# Nanobody substitutions at the RadC interface

An aspartate on a strand of the target, the DNA repair protein RadC from Empedobacter, marked this site by hydrogen-bonding to the nanobody's backbone. All structures and binding outcomes here were computed, and none was measured.

Target sequence: MQNIIVSEFSTEYKLKAVKNESFELNKIVNNHNQSELILRSLYDGSIMIYESFFVLFLDNSLRVKGFLKVSQGGLTQTSVDVRVIFNAALNCLATGLIISHNHPSGKLEPSQADIRITQKIKEGCEILDINLIDHIIITEFDSYSFLENKIL

Starting nanobody: EVQLVESGGGLVQPGGSLRLSCAASGFNLNYYGMSWVRQAPGKGLEWVADIRAAGYKTYYVDSVKGRFTISRDNAKKSLYLQMNSLRAEDTAVYYCARNAFAYPGTLLFDHRGQGTLVTVSS

Backbone model:
């Protein structure tokens, strides 16, 4: 008696949230000032040296769940990958995002690239039921909020 | 072209109050820190107050702390200085100035207005 076994195995992908317990940012962010305070702590003295892009991940109570340094060395569409941002946001189940980058020059004006990436992230947030709370530009002694300046 | 136009100066008695205004045009106020500086008769320029583009960050020279309040309204493209408890030593021409990426509390600005005279006298 021959046994003919026809089986197909498919790859099952599982989603897993893993908390990094080496960093603790359990603080509420309700305004530009509170956001700036936390964001400045992430730049590690690099504000006047090179551009970095950070994301703060928030829960529905506006508590910081975590952060991600997305890129270093300039804000082009090729240097900020929205898939990386949303992968992290979904894995930590964020309901809100604050995005931030710095201008080493000290100029606060958003570039066209800044505006385009902000809009792209906003559109992704709308699709995924995540709130883009703000985009904050950091300089050595000042900051600029897209939300406060009505361009978010 | 960048223009800054001050108004609201005048004659006031010691202990009185004035509110100075500065109308900004030719640039986007949202991108700049702003200052008030003053020049007393026969004296050099003195920095008075600074407000960052992040409007909650304000700085004052010690002689005016608690008496003067700098503020801005970016929608109206305006900068303000509320001056209370005025003293004779506050008599000066007051200038609105746009900061040139300067550290707070310096005279490093790239534009200023024509000034408005404040006279505090009995």
């Amino acid at each position: 008696m021959q046994n003919i076994i026809v089986s197909e195995f498919s790859t099952e992908y599982k989603l897993k949230a893993v908390k990094n317990e080496s960093f603790e940012l359990n603080k509420i962010v309700n305004n530009h000032n509170q956001s700036e305070l936390i964001l400045r702590s992430l730049y590690d003295g690099s504000i006047m040296i090179y551009e970095s892009f950070f994301v703060l991940f928030l829960d529905n109570s506006l508590r910081v769940k975590g952060f991600l340094k997305v890129s270093q060395g300039g804000l082009t569409q090729t240097s900020v990958d929205v898939r990386v941002i949303f992968n992290a946001a979904l894995n930590c189940l964020a309901t809100g995002l604050i995005i931030s980058h710095n201008h080493p020059s000290g100029k606060l004006e958003p570039s066209q690239a800044d505006i385009r990436i902000t809009q792209k992230i906003k559109e992704g947030c709308e699709i995924l039921d995540i709130n883009l709370i703000d985009h904050i530009i950091i300089t050595e002694f000042d900051s600029y909020s897209f939300l406060e300046n009505k361009i978010l | 072209e960048v223009q800054l136009v001050e108004s609201g100066g005048g004659l006031v008695q010691p202990g009185g109050s004035l509110r100075l205004s500065c109308a900004a045009s030719g640039f986007n106020l949202n991108y700049y820190g702003m200052s008030w500086v003053r020049q007393a008769p026969g004296k050099g320029l003195e920095w008075v107050a600074d407000i960052r583009a992040a409007g909650y960050k304000t700085y004052y020279v010690d002689s005016v702390k608690g008496r003067f309040t700098i503020s801005r309204d970016n929608a109206k493209k305006s900068l303000y200085l509320q001056m209370n408890s005025l003293r004779a030593e506050d008599t000066a021409v007051y200038y609105c100035a746009r900061n040139a990426f300067a550290y707070p509390g310096t005279l490093l600005f790239d534009h200023r207005g024509q000034g408005t005279l404040v006279t505090v006298s009995s």

Numbering runs sequentially along each chain, without an antibody scheme. That aspartate, D142, bonded to binder A53 and A54 in CDR2 and lay against binder R52. Nearby, binder Y56 and K57 met a helical patch of the target. CDR1 contributed N30 and Y31, while CDR3 supplied F101, Y103 and P104. Each variant was built on the running best, initially this starting design.

## Y31→N and K57→G

This variant was predicted to bind the target far worse. Binder Y31 had rested against target E109, P110 and Y144, and binder K57 had formed a salt bridge with target E36. No reliable pose emerged. Losing the ring, the charge or both could explain the result.

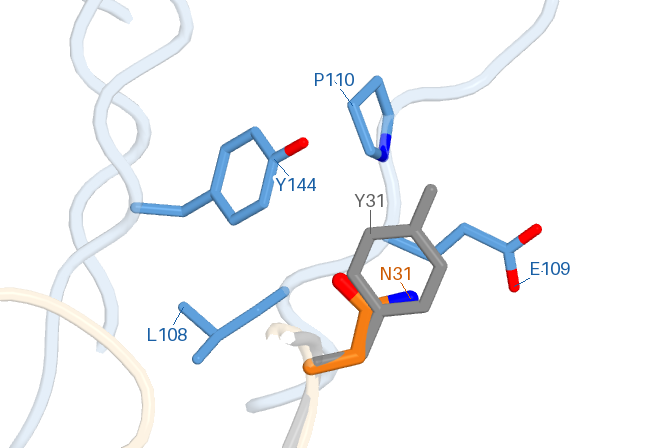
Y31→N laid onto the earlier pose, with the old side chain gray, the new one orange and target L108, E109, P110 and Y144 blue. In every panel, a dashed line is a polar contact in that particular model; the discussion ignores those that don't recur across predictions.

## Y31→N and F101→L

Under these substitutions, predicted binding was much worse. Besides the ring at position 31, the binder gave up the phenyl group that had covered target G106 and K107. The complex could not be modelled with confidence, perhaps because the smaller side chains covered too little surface.

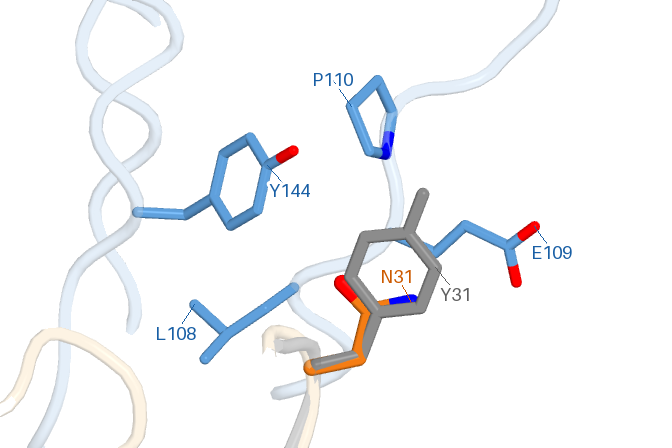
Y31→N laid onto the earlier pose beside target L108, E109, P110 and Y144.

## N30→T and A102→G

Put simply, this pair made the binder stick more tightly in the prediction. Binder T30 still lay against target N149, though without asparagine's hydrogen bond. In CDR3, G102 grazed target F141, whereas alanine had made no steady contact. Glycine may have let the loop settle, but the contacts did not clearly explain the gain. Both substitutions were carried forward.

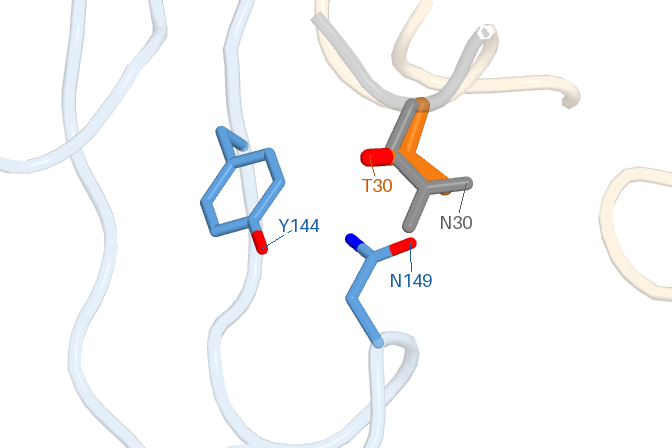
N30→T beside target Y144 and N149.

## T30→Y and Y56→N

This variant was expected to bind far less strongly. Binder Y56 had leaned on target H32 and N33 and hydrogen-bonded to E36, a span that asparagine was probably too short to cover. Tyrosine at position 30 may also have crowded target N149. No dependable pose was available to separate these explanations.

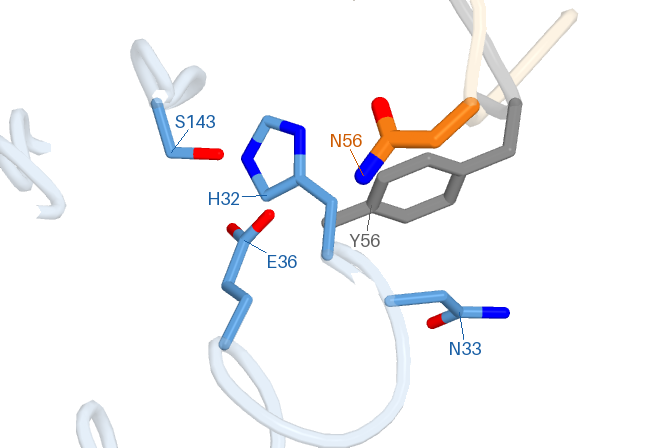
Y56→N superimposed on the earlier pose, with target H32, N33, E36 and S143.

## T30→S and Y56→R

The computed affinity of this variant trailed that of the running best by a wide margin, and its placement was uncertain. Serine removed a methyl group beside target N149. Arginine could in principle have paired with target E36, but its flexible chain was probably a poor replacement for a ring against target H32 and N33.

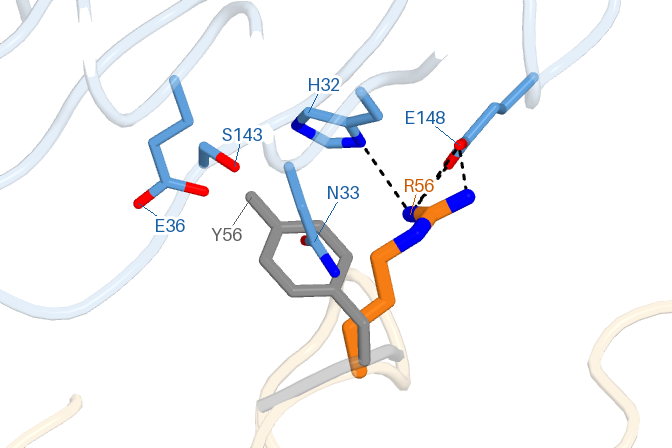
Y56→R with target H32, N33, E36, S143 and E148.

## Y31→F and K57→Y

When this pair was introduced into the running best, predicted binding was weakened. Binder F31 retained the contacts with target E109, P110 and Y144. Binder Y57 lost lysine's salt bridge and only brushed target N33, E36 and L37.

Binder R52 gained contact with target F141, and binder Y56 added a hydrogen bond to target H32 and packing against E36. These additions did not compensate, and the missing salt bridge seemed the likeliest cost.

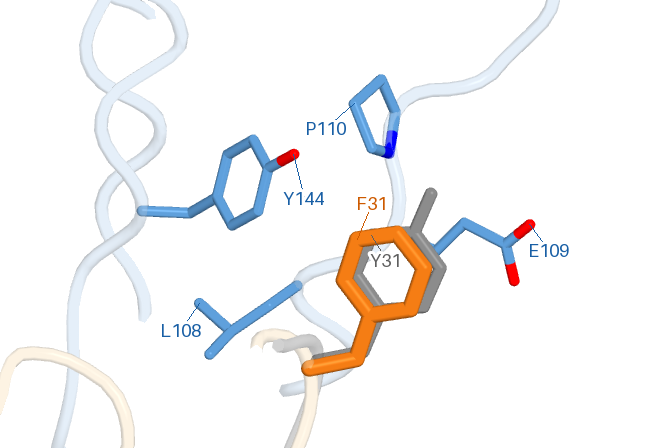
Y31→F with target L108, E109, P110 and Y144.

## Y31→H and Y56→T

This variant bound far worse in the calculations and had no trustworthy pose. Histidine offered target P110 and Y144 a smaller, more polar ring. Threonine kept a hydroxyl at position 56, but probably held it too near the backbone to reach target E36.

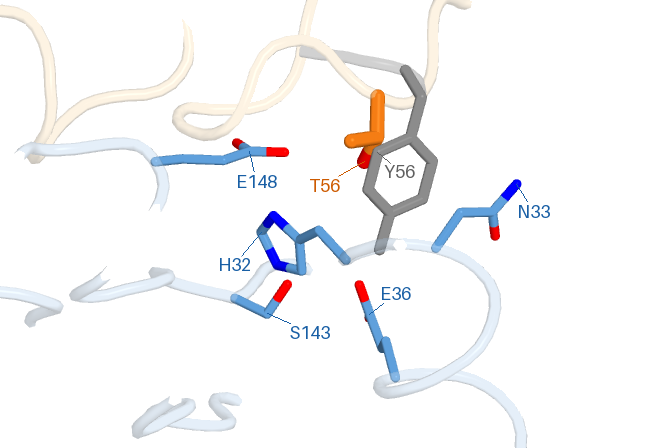
Y56→T laid onto the earlier pose beside target H32, N33, E36, S143 and E148.

## Y31→L and R52→K

Under these substitutions, modelled binding was much worse, and the binder's position was unresolved. Leucine preserved hydrophobicity and lysine preserved charge. Neither had the flat group of its predecessor, suggesting that shape mattered against target P110 and Y144, against D142, or in both places.

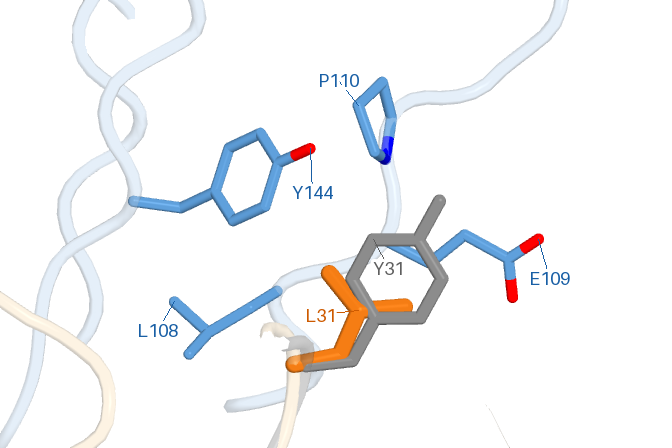
Y31→L superimposed on the earlier pose, with target L108, E109, P110 and Y144.

## R52→M and Y56→A

In short, this pair was predicted to make the binder stick far less tightly. Methionine removed the positive charge beside target D142, and alanine removed the ring and hydroxyl that had met target H32, N33 and E36. Stripping CDR2 in this way may explain why no convincing complex emerged.

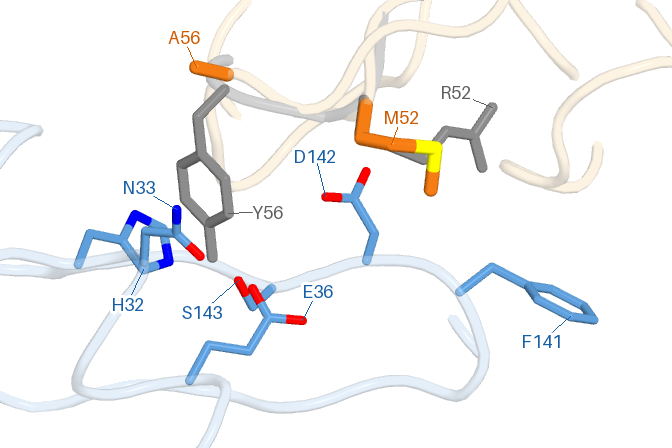
Y56→A and R52→M laid onto the earlier pose beside target H32, N33, E36, F141, D142 and S143.

## Y31→E and P104→N

This variant was expected to bind much less strongly, and it could not be placed reliably. Glutamate would have brought a negative charge toward target E109 in place of a ring. Asparagine replaced a proline that had rested on target F141 and may have stiffened CDR3.

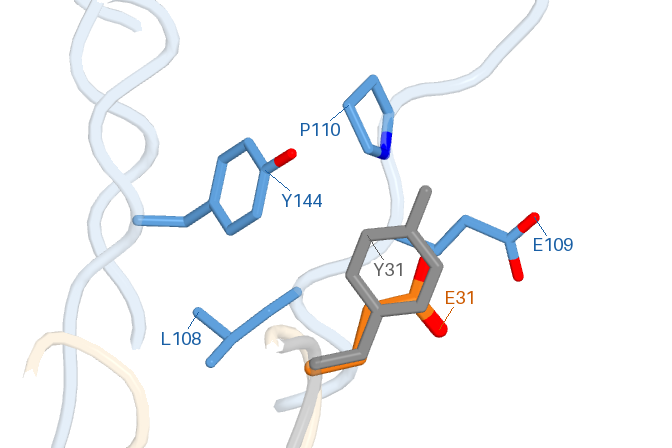
Y31→E superimposed on the earlier pose, with target L108, E109, P110 and Y144.

## G33→Y and Y103→I

The predicted affinity conferred by this pair fell below that of the running best. In CDR1, binder Y33 only skimmed target D142, as glycine had, while binder I103 stayed against target F141. Binder R52 gained a salt bridge with target E36 but also approached the like charge of target R40. The added bulk at position 33 may have shifted that arginine unhelpfully.

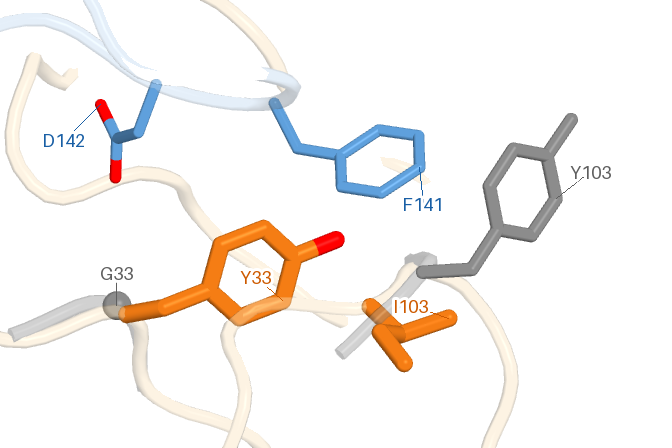
Y103→I and G33→Y with target F141 and D142.

## G33→A and Y103→K

When these substitutions entered the running best, predicted binding was greatly improved. The contacts did not show why: binder A33 still only grazed target D142, and binder K103 lay against target F141 as tyrosine had. Lysine may have combined hydrocarbon packing with a charge suited to this acidic area, and alanine may have steadied CDR1. Both were carried forward.

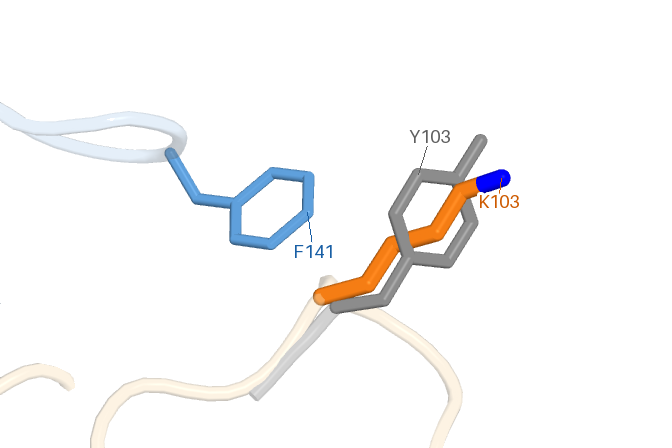
Y103→K beside target F141.

## A33→Y and Y56→T

This variant was computed to bind far worse, with no secure pose. It again removed the binder ring serving target H32, N33 and E36, and it put a bulky residue where alanine had lightly met target D142. Each substitution had appeared in an earlier losing pair, so either could have contributed.

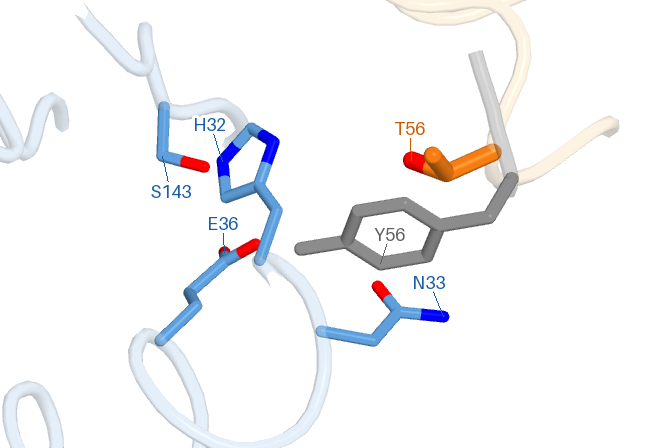
Y56→T with target H32, N33, E36 and S143.

## Y31→L and R52→K, alongside A33 and K103

Under this pair, predicted binding was again much worse, though this time a pose was obtained. Binder L31 touched target L108, E109 and Y144 but lost P110. Binder K52 stayed beside target D142 and also met F141, hydrogen-bonding to its backbone. Meanwhile, binder F101 came away from target G106 and K107, suggesting a looser hold along that whole target loop.

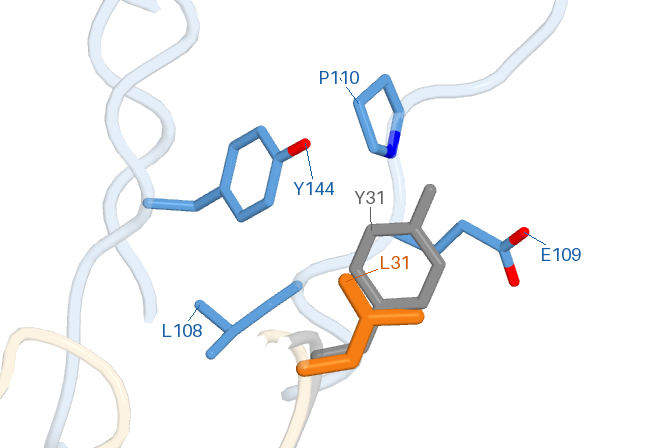
Y31→L with target L108, E109, P110 and Y144.

## Y31→F and L108→E

Put simply, this pair made the modelled binder stick more tightly. Binder F31 kept the contacts with target E109, P110 and Y144, so the tyrosine hydroxyl appeared dispensable. The binder's own position 108, in CDR3, made no steady target contact before or after. The contacts therefore left the gain unexplained. Both substitutions were kept.

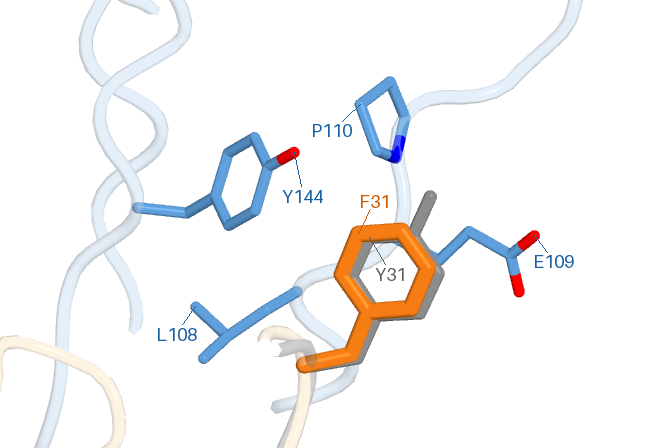
Y31→F beside target L108, E109, P110 and Y144.

## N30→T, Y31→F, G33→A, A102→G, Y103→K and L108→E together

The best design overall carried these substitutions. It had a confidently modelled interface and was predicted to bind far better than the start.

Final nanobody: EVQLVESGGGLVQPGGSLRLSCAASGFNLTFYAMSWVRQAPGKGLEWVADIRAAGYKTYYVDSVKGRFTISRDNAKKSLYLQMNSLRAEDTAVYYCARNAFGKPGTLEFDHRGQGTLVTVSS

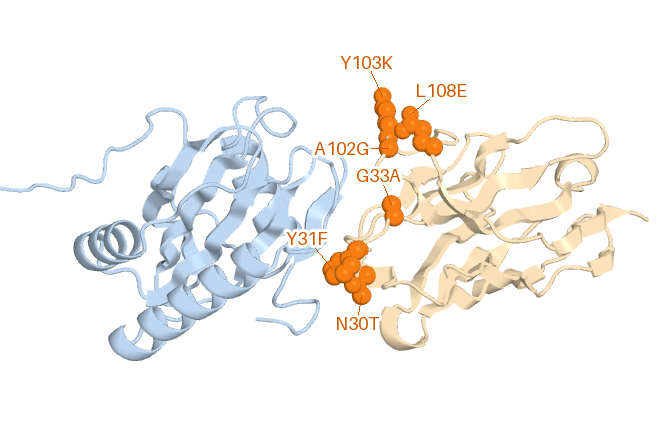
The whole final complex, with the target pale blue, the binder pale orange and side chains that differ from the start as orange spheres.

Because substitutions came in pairs, preferences at single positions remained inferences. The predictions favored a six-membered aromatic ring at binder position 31 against target E109, P110 and Y144, and tyrosine at 56 against target H32, N33 and E36. They also favored keeping binder K57 paired with target E36, despite target R40 nearby, and binder R52 and the A53–A54 backbone around target D142.

Around that core, the favored binder had threonine at 30 beside target N149 and small residues at 33 and 102. Its F101 covered target G106 and K107, while its K103 and P104 met target F141. The changes to avoid, by these predictions, were smaller or acidic residues at binder position 31, loss of the ring at 56, bulk at 33, and replacement of R52 or K57.